Client: The target is bacteriohemerythrin: MSLIKWTPEEFGTGIEQHDEEHKHLFGLLNGLHASVGTGERASIARSLDGLIAFVAQHFASEEENMRQVGYAALDQHLLEHNKLVKTCINLQQQFHAGQAVITEETTAFLRDWLKQHIPHIDRKYGPALSTLQP

The starting nanobody is: QVQLVESGGGLVQPGGSLRLSCAASGFKFRGYDINWYRQVPGQGLEWVTSINTQGFVIYADSVKGRFTVSRDNPKSTVSLQMNSLKPEDTGVYYCMAFSFSDFDFGHWGQGTQVTVSS

Here is the predicted structure of the unmutated complex.
């Protein structure tokens, strides 16, 4: 059973690029969650590192589009992204140092963050970013 | 048994090109998202590109315009064409697959070495 599932009703932003990035992010989170269930440290490490690498690129993609259109709430959106990135990098560093474990509580935190951020923060950029779509 | 095998790596000069291939077996390939990651020497794992089941592609900014990913569902392969290579592209390249429809996540290949050096 997937930890999180993308649907247009809950998560659609109206921006095809970012909707596809969100779907991919959900796949990576479900993959990390599955790796936690195996208990294999090497599998968890790969899944965690892969997820964090994509999150950084996804946020940069959204931020660049918001900058291109002069999105009024860009600075507030950046604060949300920076906070999660800092949390993820700290967790990653602690995990590789043997000072933290990745658990189902960890993946539930990331799921809950996405379930709040995408519908309530990302979706707001839809009208502004639609001017970049063909 | 699920397997992903990368090939096509090698030594190339800056500005050169390489074509990597990821051959899959043991699963219904067309139902899987396929990803390329690279392990950079002395650094962490970096995401490179992904191609979903419908062929939609997303790229890391650092490779956009230089790399092209494509999939061949009948042959169960994904190709990564890498042009205008830079020393920063040096690393071990892994393909990885997951499927929402089959609830099957986190299959990684063994990796293929790409070295970009004068």
């Amino acid at each position: 059973m997937s930890l999180i599932k993308w649907t247009p009703e809950e998560f659609g932003t109206g921006i095809e690029q970012h909707d596809e990035e969100h779907k991919h992010l959900f796949g990576l989170l479900n993959g990390l969650h599955a790796s936690v269930g195996t208990g294999e440290r090497a599998s968890i490490a790969r899944s965690l590192d892969g997820l964090i690498a994509f999150v950084a690129q996804h946020f940069a993609s959204e931020e660049e589009n918001m900058r291109q259109v002069g999105y009024a709430a860009l600075d507030q959106h950046l604060l949300e992204h920076n906070k999660l990135v800092k949390t993820c990098i700290n967790l990653q560093q602690q995990f590789h140092a043997g000072q933290a474990v990745i658990t189902e509580e960890t993946t539930a935190f990331l799921r809950d963050w996405l379930k709040q951020h995408i519908p309530h923060i990302d979706r707001k950029y839809g009208p502004a970013l639609s001017t970049l779509q063909p | 048994q699920v397997q992903l095998v990368e090939s096509g790596g090698g030594l190339v000069q800056p500005g050169g090109s390489l074509r990597l291939s990821c051959a899959a077996s043991g699963f219904k390939f067309r139902g899987y998202d396929i990803n390329w990651y690279r392990q950079v020497p002395g650094q962490g794992l970096e995401w490179v590109t992904s191609i979903n089941t419908q062929g939609f592609v997303i790229y890391a900014d650092s490779v956009k315009g230089r790399f092209t990913v494509s999939r061949d569902n009948p042959k169960s392969t994904v190709s990564l064409q890498m042009n205008s290579l830079k020393p920063e592209d040096t690393g071990v390249y892994y393909c990885m697959a997951f499927s929402f429809s089959d609830f099957d996540f986190g299959h990684w290949g063994q990796g293929t070495q790409v070295t970009v050096s004068s």

Where do they meet?

Consultant: On a mostly helical face of the target. Numbering sequentially along each chain, binder N35 and S50 hydrogen-bond to target H24, while binder I58 and F98 pack against it. CDR2 reaches target E16 and E20, CDR3 covers the stretch around target G27 and G31, and the framework meets target R46, D49, G50, A53, F54 and Q57. All structures and outcomes here are computed predictions, untested by experiment.

Client: With the start as our reference, what does N35->G + F105->N do?

Consultant: Binder N35 in CDR1 bonds to target H24, and F105 in CDR3 lies against target N30 and G31. Predicted affinity falls sharply, and no reliable pose emerges. Losing both a polar anchor and an aromatic surface is a plausible cause, but their shares cannot be separated.

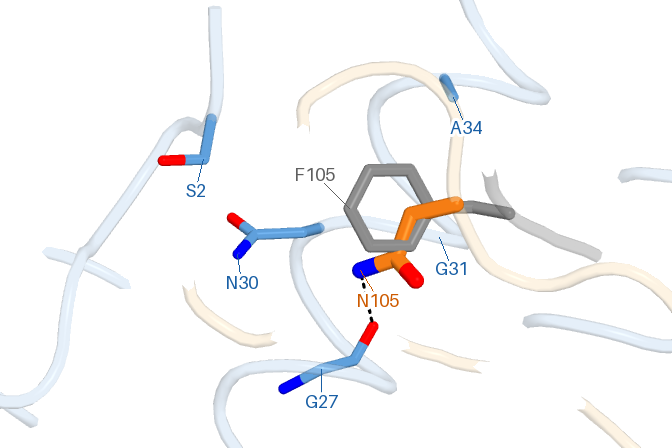
F105->N near target S2, G27, N30, G31 and A34, with the old side chain gray, the new one orange and target residues blue. Each close-up shows one of several predicted models, with close polar atoms joined by dashes; a bond that most other predictions lack is treated as absent in the text.

Client: What about F56->H + F105->L?

Consultant: F56 in CDR2 rests on target E16 and E20, and F105 on target N30 and G31. The pair is predicted to be harmless but no improvement, so the reference stays. Histidine keeps the E20 contact, while leucine shifts to target A34 and S35, perhaps trading one patch for a comparable one.

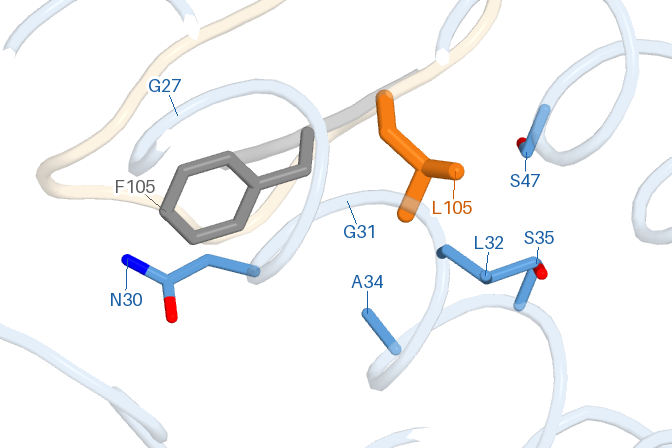
F105->L beside target N30, G31, A34 and S35.

Client: And D33->Q?

Consultant: D33 in CDR1 only grazes target H24. The variant comes out far behind in the prediction, without a dependable pose. So faint a contact doesn't explain this; aspartate's charge or short reach may matter beside the histidine, or may help shape the loop.

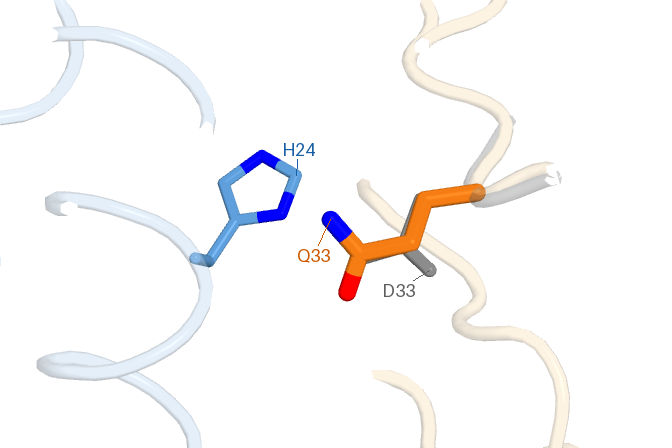
D33->Q near target H24, with the variant overlaid on the earlier design's pose.

Client: How does N35->F + N52->Y fare?

Consultant: N35 hydrogen-bonds to target H24, and N52 in CDR2 to target E20. The predicted effect is strongly negative, and the binder cannot be placed with confidence. Large rings probably crowd a region suited to small polar groups, though either edit could be responsible.

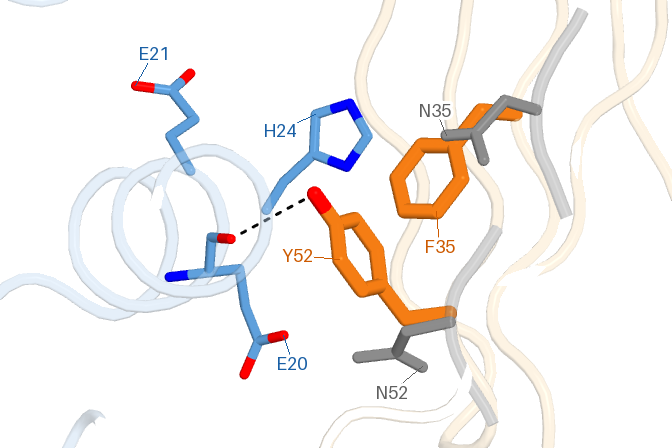
N35->F + N52->Y beside target E20, E21 and H24.

Client: What if the step is just N52->S?

Consultant: That replaces the amide bonded to target E20 with a shorter hydroxyl side chain. Predicted affinity is about level, and the reference keeps N52. Serine only brushes E20, which suggests that this hydrogen bond is dispensable when the replacement is small and polar.

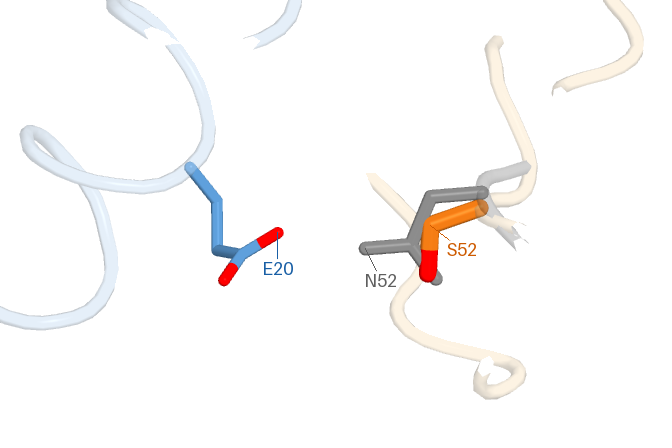
N52->S next to target E20.

Client: And F56->Y?

Consultant: The original ring lies along target E16 and E20. The predicted effect is neutral, so the edit isn't carried forward. Tyrosine keeps the same partners, while binder A60 loses touch with target Q57. The added hydroxyl seems to gain nothing from those glutamates.

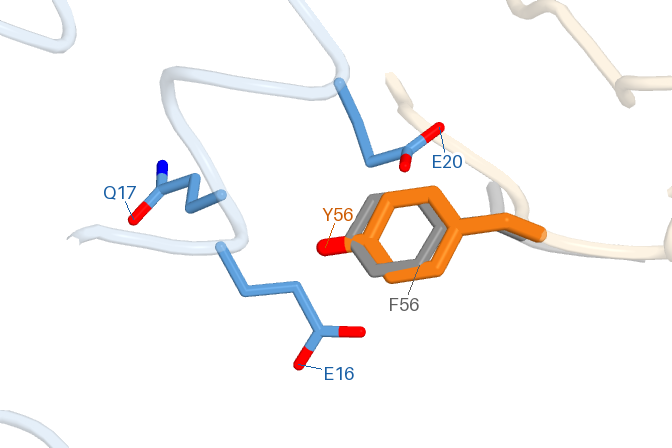
F56->Y alongside target E16, Q17 and E20.

Client: What happens with D33->S + F105->L?

Consultant: D33 is at the fringe of target H24, and F105 covers target N30 and G31. Predicted affinity falls steeply, leaving no trustworthy pose. Since L105 is tolerated alongside H56 and D33->Q is damaging alone, suspicion falls on losing the aspartate, although this step doesn't isolate it.

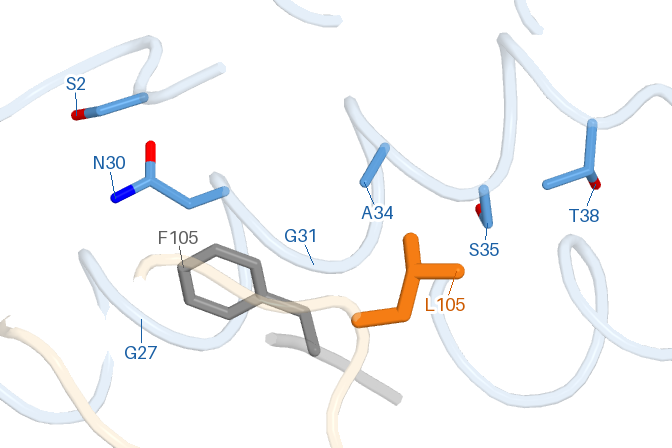
F105->L near target N30, G31, A34, S35 and T38.

Client: How about S50->P?

Consultant: Binder S50 in CDR2 sits against target H24 and hydrogen-bonds to it. The edit is predicted to be harmful. Proline makes no lasting target contact; binder Y37 also loses its bond to the target G50 backbone, A60 leaves target Q57, and F105 leaves target G31. Proline lacks the hydroxyl and constrains the backbone, so it may shift how the whole binder sits.

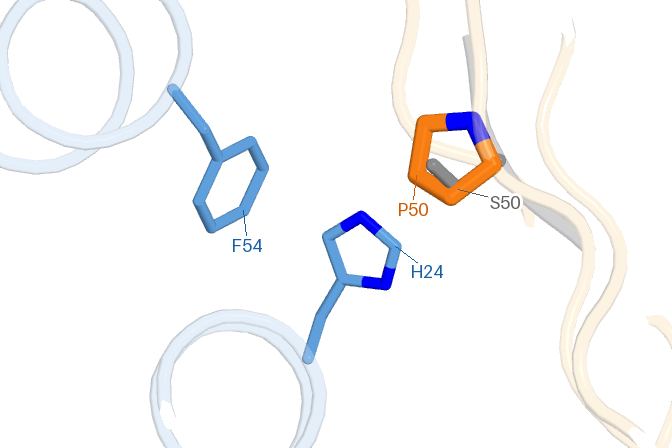
S50->P beside target H24 and F54.

Client: What does F103->R do?

Consultant: F103 in CDR3 has only a glancing contact with target S2. This variant comes out far behind in the prediction, with no convincing pose. The contacts don't account for that. The ring may support the loop's own shape in a way that a flexible, charged arginine cannot.

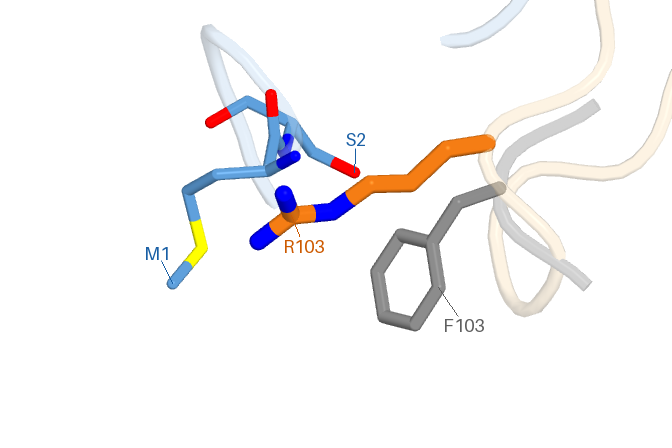
F103->R near target M1 and S2, with the variant overlaid on the earlier design's pose.

Client: And S101->D + D104->E?

Consultant: Neither original CDR3 residue touches the target consistently. Predicted affinity rises, and the reference takes both edits. D101 still has no steady partner, E104 just reaches target G31 and A34, and binder F100 and F105 lose target F26 and N30, respectively. The loop may settle differently, but the contacts give no clear explanation, and neither edit can be credited alone.

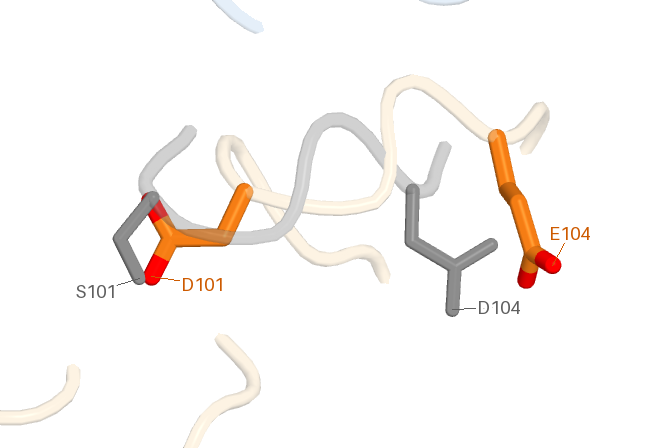
S101->D + D104->E, with no target residue close enough to be drawn.

Client: From there, what about D102->G?

Consultant: D102, also in CDR3, has no stable target contact. The predicted effect is positive, so G102 joins the reference. Glycine lightly touches target N30, while binder F100 leaves target G27. With so little new contact, the gain may come from backbone freedom, or from removing a negative charge between binder D101 and E104.

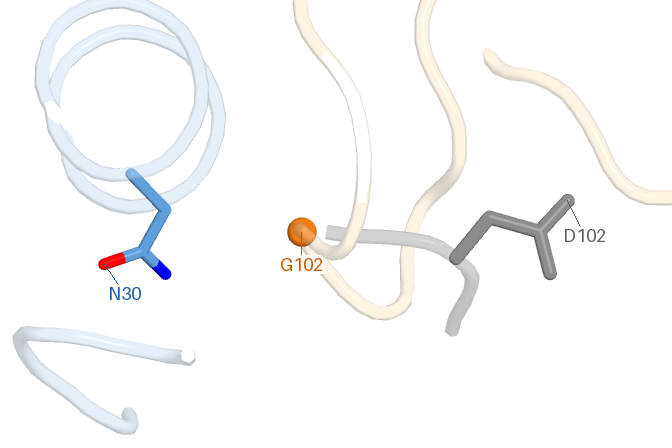
D102->G near target N30, with the earlier binder overlaid on the variant's pose.

Client: How does E104->M + G106->M compare?

Consultant: E104 skims target G31 and A34, and G106 in CDR3 skims target S47. The pair comes out behind in the prediction and is dropped. M104 packs against target G31, M106 against S47, and binder F100 regains target G27. However, F103 loses target M1, and F105 loses target T38 and S43. The new packing may displace the rest of the loop, through either edit or both.

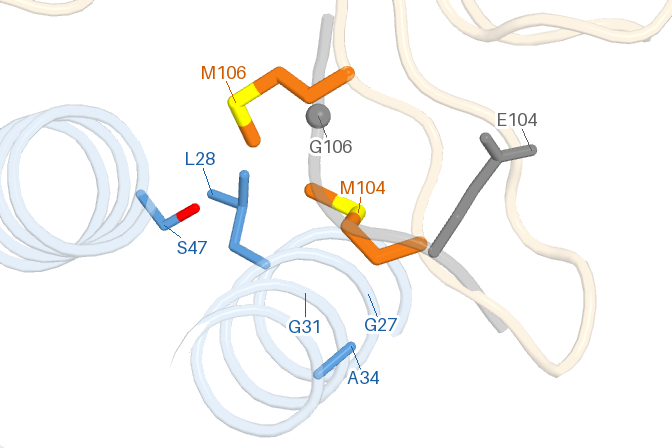
E104->M + G106->M among target G27, L28, G31, A34 and S47.

Client: What about N52->L?

Consultant: N52 still hydrogen-bonds to target E20. Predicted affinity falls, and the reference is unchanged. Leucine lies against target H24 instead, binder D33 gains a hydrogen bond to that histidine, and both D33 and S50 pack against it. Since serine is tolerated here, the lost E20 bond is unlikely to be the whole story; nonpolar bulk probably suits this polar spot poorly.

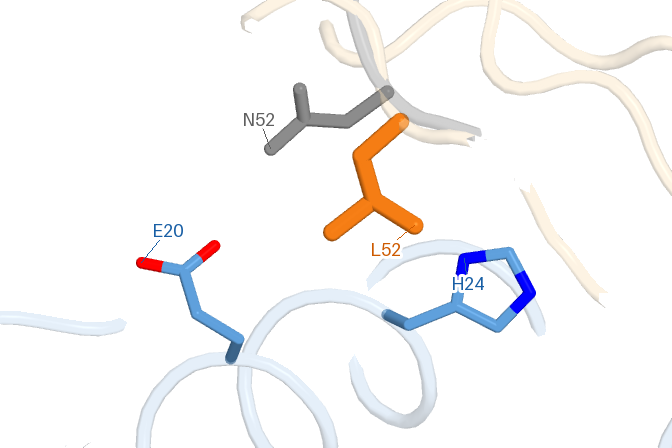
N52->L beside target E20 and H24.

Client: And G106->L on its own?

Consultant: Glycine offers only that faint touch on target S47. The edit is predicted to be helpful and enters the reference. Leucine nestles against target L28, G31 and S47, plausibly filling space that glycine leaves empty. Binder F100 regains target G27, and E104 now packs against target S2 and hydrogen-bonds to it. These gains apparently outweigh binder Y37, F103 and F105 losing target A53, M1 and S43, respectively.

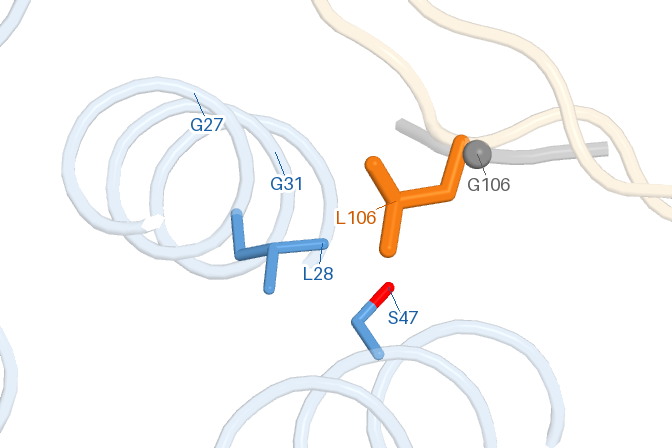
G106->L among target G27, L28, G31 and S47.

Client: What does E104->D do in this setting?

Consultant: E104 bonds to target S2 and rests against S2 and N30. The predicted effect is strongly negative, so glutamate stays. Aspartate merely grazes target G31 and A34, while F100 loses target G27 and L106 loses target L28. The charge is the same, so reach is the likely issue: glutamate's extra methylene may let it tether this version of the loop to the target's N-terminus.

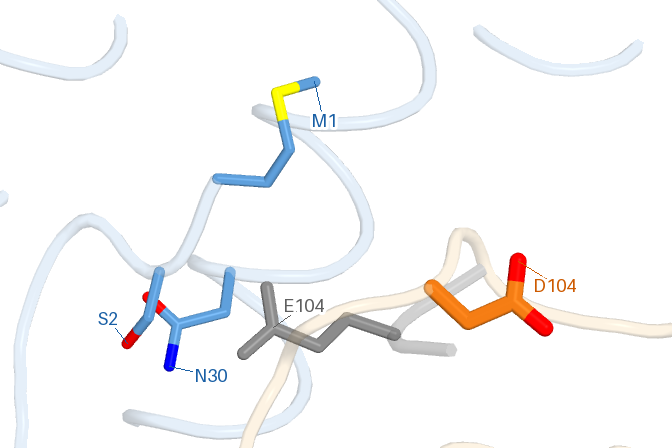
E104->D near target M1, S2 and N30.

Client: How about F56->I + I58->F?

Consultant: In CDR2, F56 covers target E16 and E20, while I58 fits against target E21, H24 and F54. The swap is predicted to be very harmful and yields no reliable pose. A ring at binder position 58 may crowd H24, or position 56 may need the flat ring that phenylalanine, histidine and tyrosine share. Both could apply.

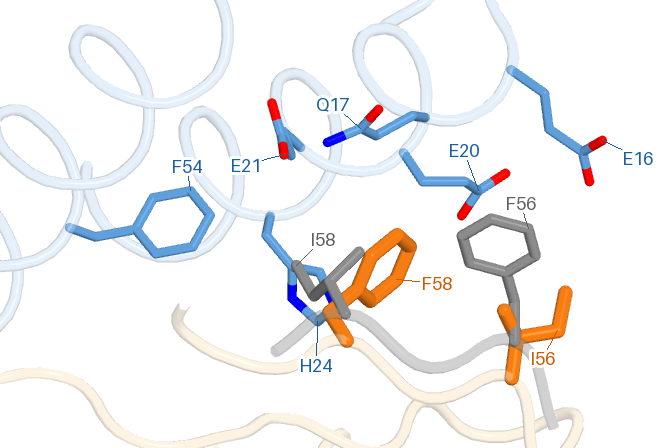
F56->I + I58->F beside target E16, E20, E21, H24 and F54.

Client: And D33->A + M96->I?

Consultant: D33 brushes target H24, and M96 at the base of CDR3 brushes target L28. Predicted affinity falls a long way, and the binder's placement is uncertain. That fits the other replacements of D33, but branched isoleucine could also disturb the base of the loop.

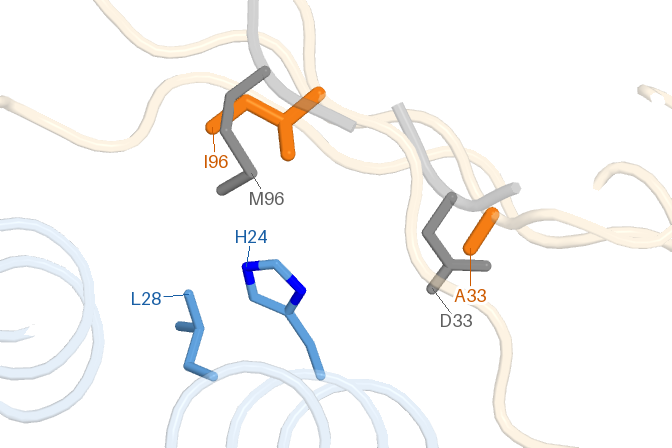
D33->A + M96->I near target H24 and L28.

Client: Which design is best overall?

Consultant: The reference carrying S101->D + D102->G + D104->E + G106->L, all in CDR3. It comes out far ahead of the start in the prediction, with a confidently modelled interface. Its sequence is: QVQLVESGGGLVQPGGSLRLSCAASGFKFRGYDINWYRQVPGQGLEWVTSINTQGFVIYADSVKGRFTVSRDNPKSTVSLQMNSLKPEDTGVYYCMAFSFDGFEFLHWGQGTQVTVSS

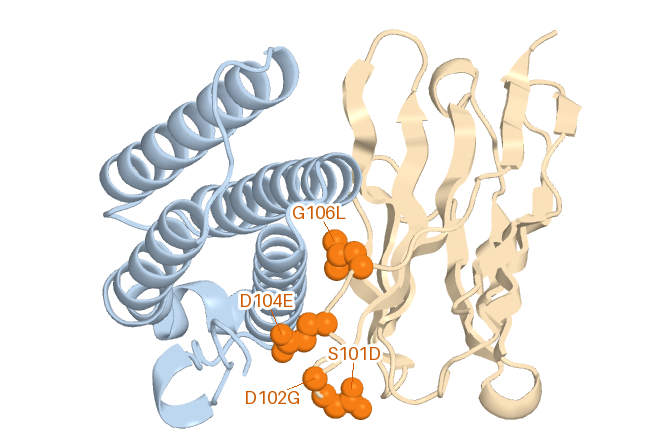
The final complex, with the target pale blue, the binder pale orange and side chains that differ from the start as orange spheres.

Client: So what does this target want from a binder?

Consultant: The predictions favor surrounding target H24 with small hydrogen-bonding residues, binder N35 and S50, backed by hydrophobic I58 and F98. They favor a small polar residue at binder position 52 and accept several flat rings at 56. Framework Y37, L45, W47 and W108 cover the neighboring target helix, though no step probes them.

In CDR3, they favor glycine at 102, a glutamate at 104 long enough to reach target S2, and leucine at 106 against target L28, G31 and S47, with binder F105 lying along target A34, S35 and T38.

They argue against proline at binder position 50, leucine at 52, arginine at 103 and shortening E104. Every variant lacking D33 also fares much worse, so a residue that hardly meets the target is not necessarily free to change.